# Editing a minibinder against a bacterial deazaflavin-dependent nitroreductase

The binder covers a mixed surface on this bacterial deazaflavin-dependent nitroreductase: an exposed strand edge, a cluster of aromatic and aliphatic side chains, and a positively charged loop.

Target sequence: MANAVWDALDGVREVEITVTGRKTGRQITHPVWFVLDEDSVFLVPVTGSDSQWYKNVRQTPMIEVSANGTALSSSATPITEAGRVEHVVGLFKAKYGADTVESYYPRHDVAVQVPLG

Starting binder, 79 residues: MRRIIRLFQLFLLSVSGQGRRQRALRRRYLPEIERAARTLSPRRLARRAIRIGRSFGRAQGAEDEDIDEFERELREAAR

Predicted structure:
Amino acid sequence: MANAVWDALDGVREVEITVTGRKTGRQITHPVWFVLDEDSVFLVPVTGSDSQWYKNVRQTPMIEVSANGTALSSSATPITEAGRVEHVVGLFKAKYGADTVESYYPRHDVAVQVPLG
Amino acid sequence: MRRIIRLFQLFLLSVSGQGRRQRALRRRYLPEIERAARTLSPRRLARRAIRIGRSFGRAQGAEDEDIDEFERELREAAR
């Protein structure tokens, strides 16, 4: 399962995540950007700690990542240490372009790690 | 007026993801509010932004509490 998901994400620029609504408990799906690094998917919420999907995973860490007909459920781990967040944002800048990331992400106070296996 | 537009933008970003949702925000919703700001009073602009933001937020699965907070913020900014 982890290898199939890893292969499905290689070269992909956008995935869907599905999280659990912190008030309603319903499943909520969003398209997001991501970076694969070693054995994890890294995410940056667009409005940082104010993003609703980030708040949702803080309460219910289970998250599904899906692309190209393949899905993996895993546990989201918040990244709040400034140096680690800066590193993840740097990976996003390398993948999507520094100007694009700065324009599209008004806040860089958190990131999220989603292990693949 | 600029505060209303900024609050609207931040809310839509906070309830959406990236990619096609970000593109919809930049291509449709922000320009619509910016155009309306040229002719509407702050209170009328806030009402327009609330209508759009509530509809968009519900479509993105936003929690009602967050939508209500957005509405309060816009009404305060329009005073």

On the target, P31 marks the strand edge, V32, W33, V46, Y104 and Y105 form the cluster, and R22 and K23 sit in the loop. Structures and binding changes alike come from a prediction model's view of each interface, not from measurement. Each step edits the best design so far, called the template, and is compared with it.

## Step 1: L13A

Binder L13, in helix 1, rests against target V46 and P106. With alanine, predicted affinity is lower, and the template stays. A13 only grazes target V46 and T47, so lost hydrophobic contact is the likely cost.

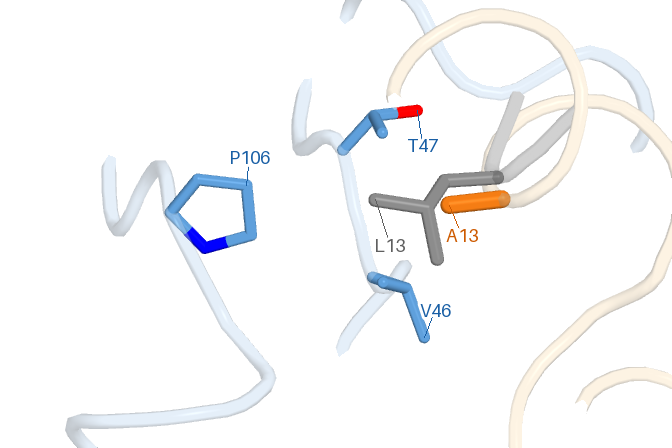
L13A, with the old side chain gray, the new one orange, and target V46, T47 and P106 blue. In every panel, a dashed line is a polar contact in that particular model; some don't hold up in repeat predictions, and the text doesn't count them.

## Step 2: L13A, Q18M and Y29L

L13A returns with two other edits. Binder loop residue Q18 makes a backbone hydrogen bond with target P31 and touches target V32 and W33, while Y29 in helix 2 has no lasting target contact.

The combination comes out ahead in the prediction and becomes the template. M18 keeps glutamine's contacts and adds target V46, Y104 and Y105. A flexible, nonpolar chain filling the cluster plausibly explains the gain, although Q18M is not separated from Y29L.

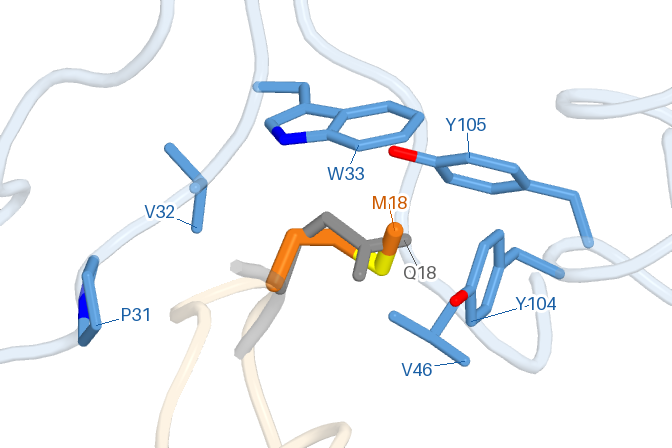
Q18M among target P31, V32, W33, V46, Y104 and Y105.

## Step 3: M18R

Arginine replaces the methionine lodged in the target's hydrophobic cluster. Computed binding goes down sharply, and M18 stays. The model cannot place this variant reliably, perhaps because the pose would bury a charge among nonpolar groups.

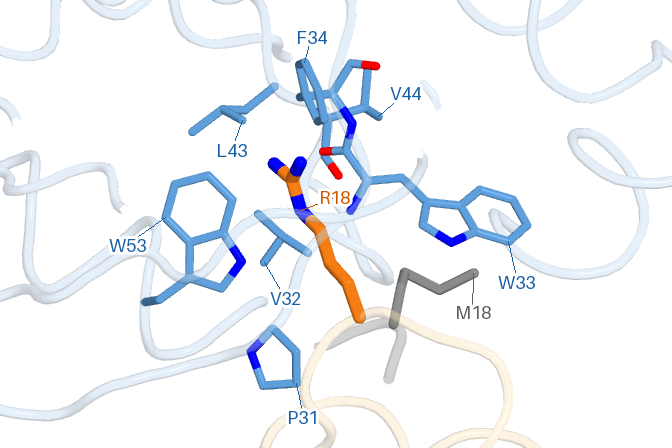
M18R overlaid on the earlier pose, near target V32, W33, F34, L43, V44 and W53.

## Step 4: D66Y

D66, in binder helix 4, forms salt bridges with target R22 and K23. The predicted effect of tyrosine is negative, so it is dropped. Y66 leans on target Q52 instead, apparently a poor trade for the charge pairing.

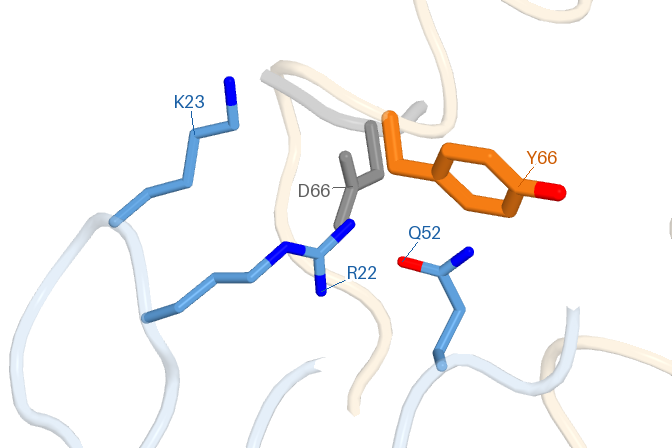
D66Y beside target R22, K23 and Q52.

## Step 5: S14N, Q22L and G61R

Binder S14 and G61 hydrogen-bond through their backbones to target Q52 and R26, respectively, and binder Q22 lies against target P31. Predicted affinity is far lower, and none of the edits is kept. No dependable pose emerges, so the contacts cannot show which is responsible.

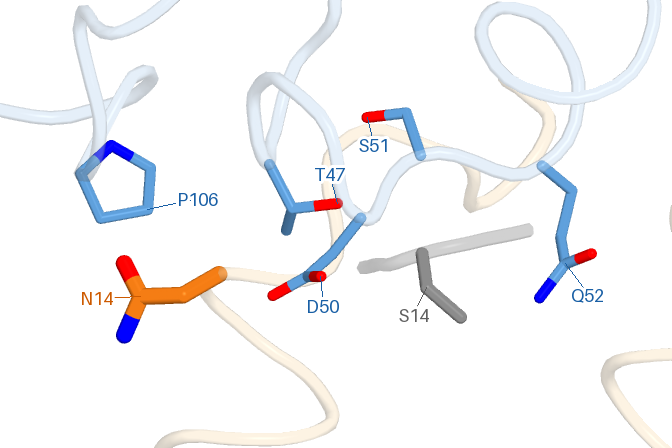
S14N overlaid on the earlier pose, near target T47, D50, S51, Q52 and P106.

## Step 6: E69K

E69, in binder helix 4, makes no consistent contact with the target. Reversing its charge is predicted to be beneficial, and K69 joins the template.

The lysine finds no partner either, but contacts shift elsewhere. For example, binder L10 now meets target P106, while binder G19 loses a backbone bond to target P31. Any benefit looks indirect.

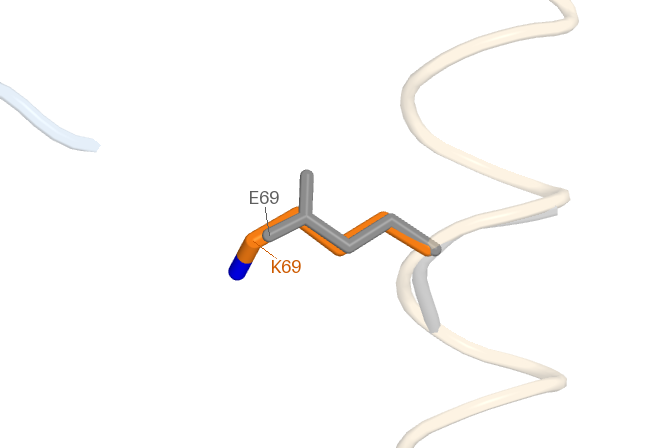
E69K, with the old binder overlaid on the new pose and no target residue near enough to draw.

## Step 7: P31A

The binder's own P31 sits in helix 2, off the interface. Computed binding goes up with alanine, which is carried forward.

A31 also stays clear of the target, but binder G19 regains its bond to target P31 and binder Q22 hydrogen-bonds to target H30. Binder R20 loses its salt bridges to target E14 and E16. Removing a proline may let the helix settle better against the strand.

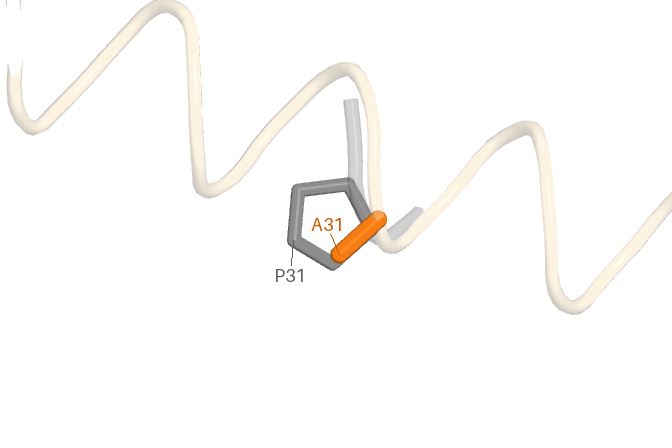
Binder P31A, with no target residue near enough to draw.

## Step 8: E63F

Binder loop residue E63 nestles against target G21, R22 and K23, hydrogen-bonding to the backbone of the latter two and to target T24. Phenylalanine is predicted to be strongly deleterious and is discarded. The ring touches the same loop, plus target R26, but makes none of those bonds. This site seems to need an acceptor more than bulk.

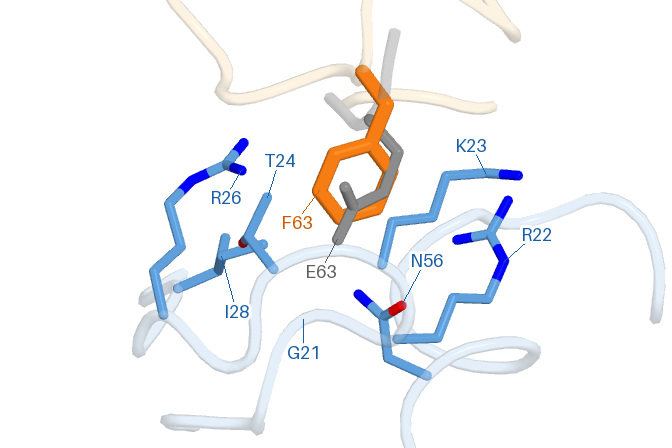
E63F against target G21, R22, K23, T24 and R26.

## Step 9: M18V, A62S and E65D

Binder M18 fills the cluster, the backbone of binder A62 bonds to target R26, and E65 in helix 4 pairs with target K23. The variant comes out behind in the prediction, leaving the template unchanged.

V18 no longer reaches target Y104, S62 adds a hydrogen bond to target Q52, and D65 moves its salt bridge to target R22. Valine's shorter reach may be the cost, but it is not tested alone.

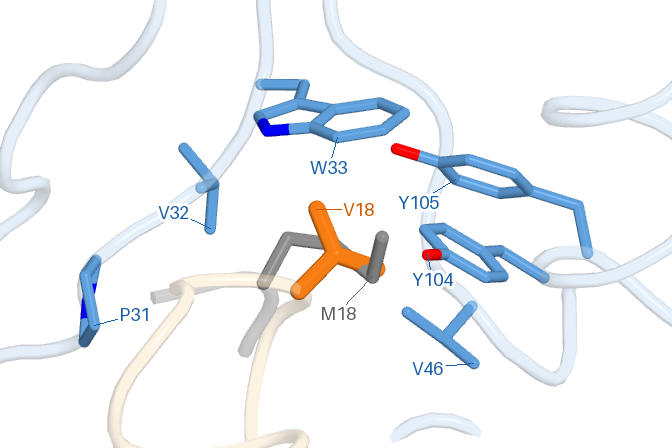
M18V among target P31, V32, W33, V46, Y104 and Y105.

## Step 10: M18N, Q22E and R27E

Along with M18 in the cluster, this step changes binder Q22 and R27 in helix 2, which hydrogen-bond to target H30 and Y104, respectively. Predicted affinity is lower, and the template stands.

Both of those bonds disappear. N18 gains hydrogen bonds to target W33 and Y105 but loses touch with target V32 and Y104. Any of these losses could contribute.

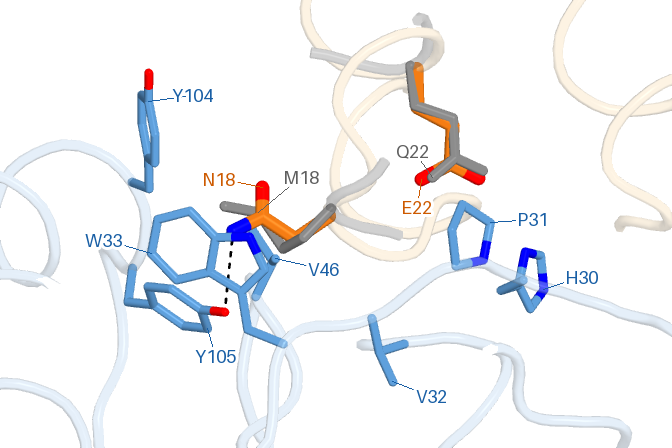
M18N and Q22E with target H30, P31, V32, W33, V46, Y104 and Y105.

## Step 11: S14P

S14, in binder helix 1, touches target T47 and shares a backbone hydrogen bond with target Q52. The predicted effect is strongly negative, so serine remains. The variant has no reliable pose. Proline lacks an amide hydrogen and constrains the backbone, which probably distorts this end of the helix.

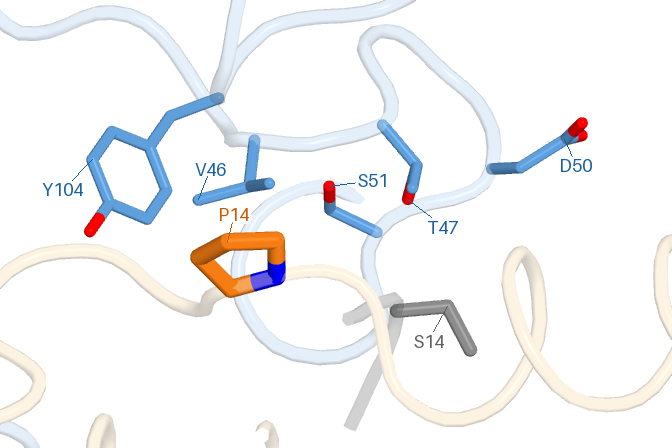
S14P overlaid on the earlier pose, near target V46, T47, D50, S51 and Y104.

## Step 12: M18N, R20K and K69E

Binder M18 spans the cluster, binder R20 just brushes target E14, and binder K69 has no regular partner. Computed binding goes down, and all three edits are dropped.

N18 hydrogen-bonds to target P31 and Y105 but gives up target V32, W33 and Y104, while K20 makes a backbone bond to target E14. Thinner packing and the reversal of step 6 are both plausible causes.

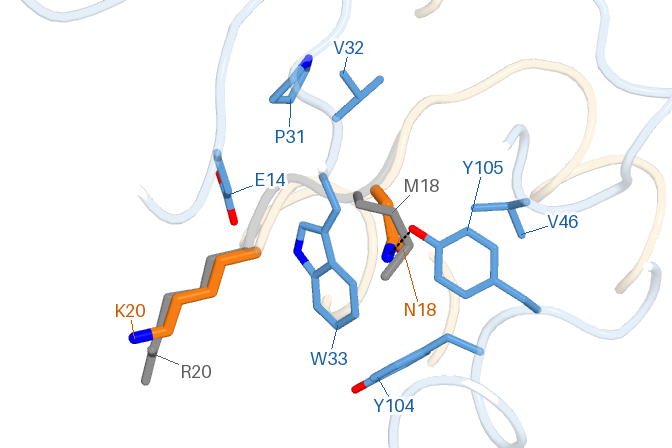
M18N and R20K with target E14, P31, V32, W33, V46, Y104 and Y105.

## Step 13: A13S

Binder A13 makes only glancing contact with target V46 and T47. Serine is predicted to be neutral, and the template keeps alanine. S13 skims the same residues, suggesting that neither small side chain contributes much.

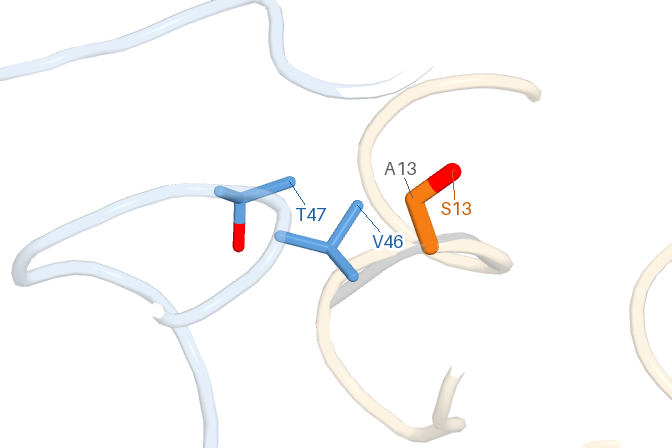
A13S beside target V46 and T47.

## Step 14: G19Y, E65K and D66V

Binder G19 bonds backbone to backbone with target P31. In binder helix 4, E65 pairs with target K23, and D66 now pairs with target R22 and K55. This set comes out far behind in the prediction and is discarded.

The model finds no convincing pose. Tyrosine may crowd the strand, and the other edits remove acids facing a basic surface, but their effects cannot be separated.

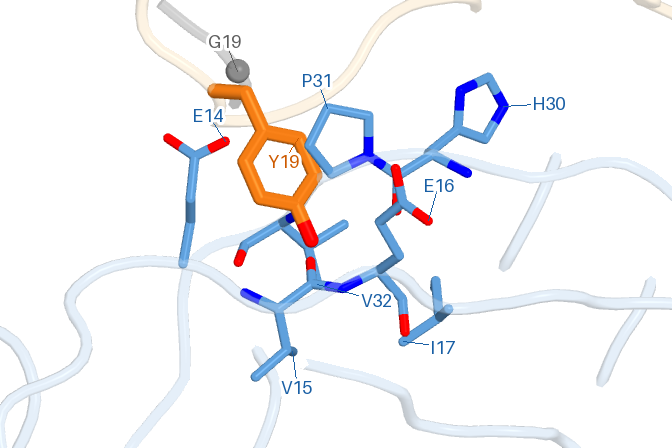
G19Y overlaid on the earlier pose, near target E14, E16, H30, P31 and V32.

## Step 15: M18Y

Tyrosine replaces binder M18, which contacts the whole cluster. Predicted affinity is much lower, so methionine stays. Y18 retains most partners but loses target V32, and binder L10, S14 and Q22 also shed contacts. The rigid ring may fit poorly and nudge its neighbors out of position.

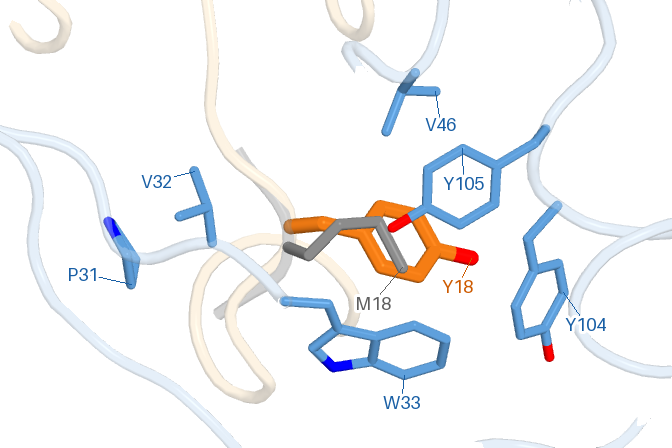
M18Y among target P31, V32, W33, V46, Y104 and Y105.

## Step 16: G61W

Binder loop residue G61 hydrogen-bonds through its backbone to target R26. Computed binding is about unchanged with tryptophan, and glycine is retained. W61 lies against target R26 and I28, and that packing may offset the loss of the hydrogen bond.

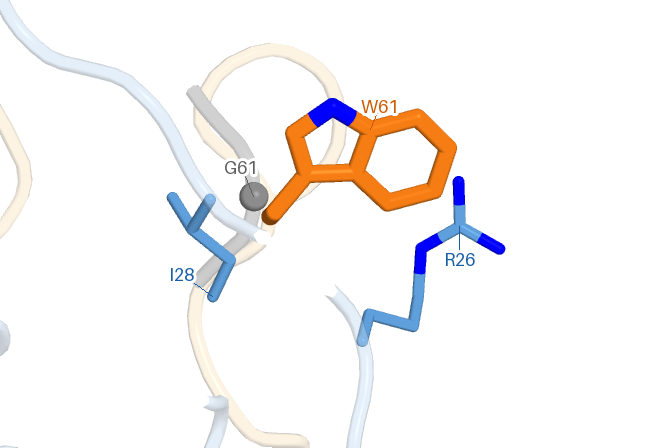
G61W beside target R26 and I28.

## The resulting design: L13A, Q18M, Y29L, P31A and E69K

The best design is the template from step 7. Its predicted affinity is far higher than the starting binder's, and its interface is modelled with confidence.

Final sequence: MRRIIRLFQLFLASVSGMGRRQRALRRRLLAEIERAARTLSPRRLARRAIRIGRSFGRAQGAEDEDIDKFERELREAAR

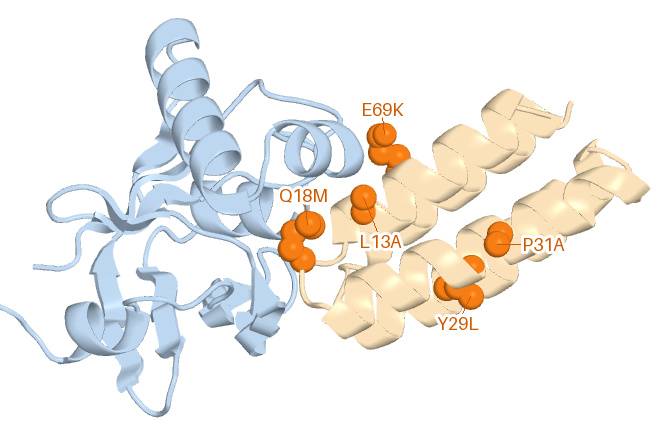
The final complex, with the target pale blue, the binder pale orange, and side chains that differ from the start as orange spheres.

## What this target wants

At the hydrophobic cluster, the predictions favor a flexible, nonpolar side chain at binder position 18, with methionine the best of those tried. Arginine and tyrosine are each strongly disfavored, while valine and asparagine appear only in combinations that fall behind. Binder Q22, R23 and R27 add contacts around the rim, with target H30, W33 and Y104.

At the basic loop, the predictions favor acids: binder E63 to accept hydrogen bonds and D66 to form salt bridges. Binder E65 probably helps too, though it is never edited alone. Avoid aromatic replacements at 63 and 66.

Backbone hydrogen bonds from binder positions 14, 18 and 19 appear to align the two proteins, so avoid proline at 14 and be cautious about bulk at 19. Position 61 tolerates tryptophan. Position 13 takes serine about as well as alanine, although leucine beats alanine in the starting design. Away from the interface, alanine at binder position 31 and lysine at 69 each raise predicted affinity.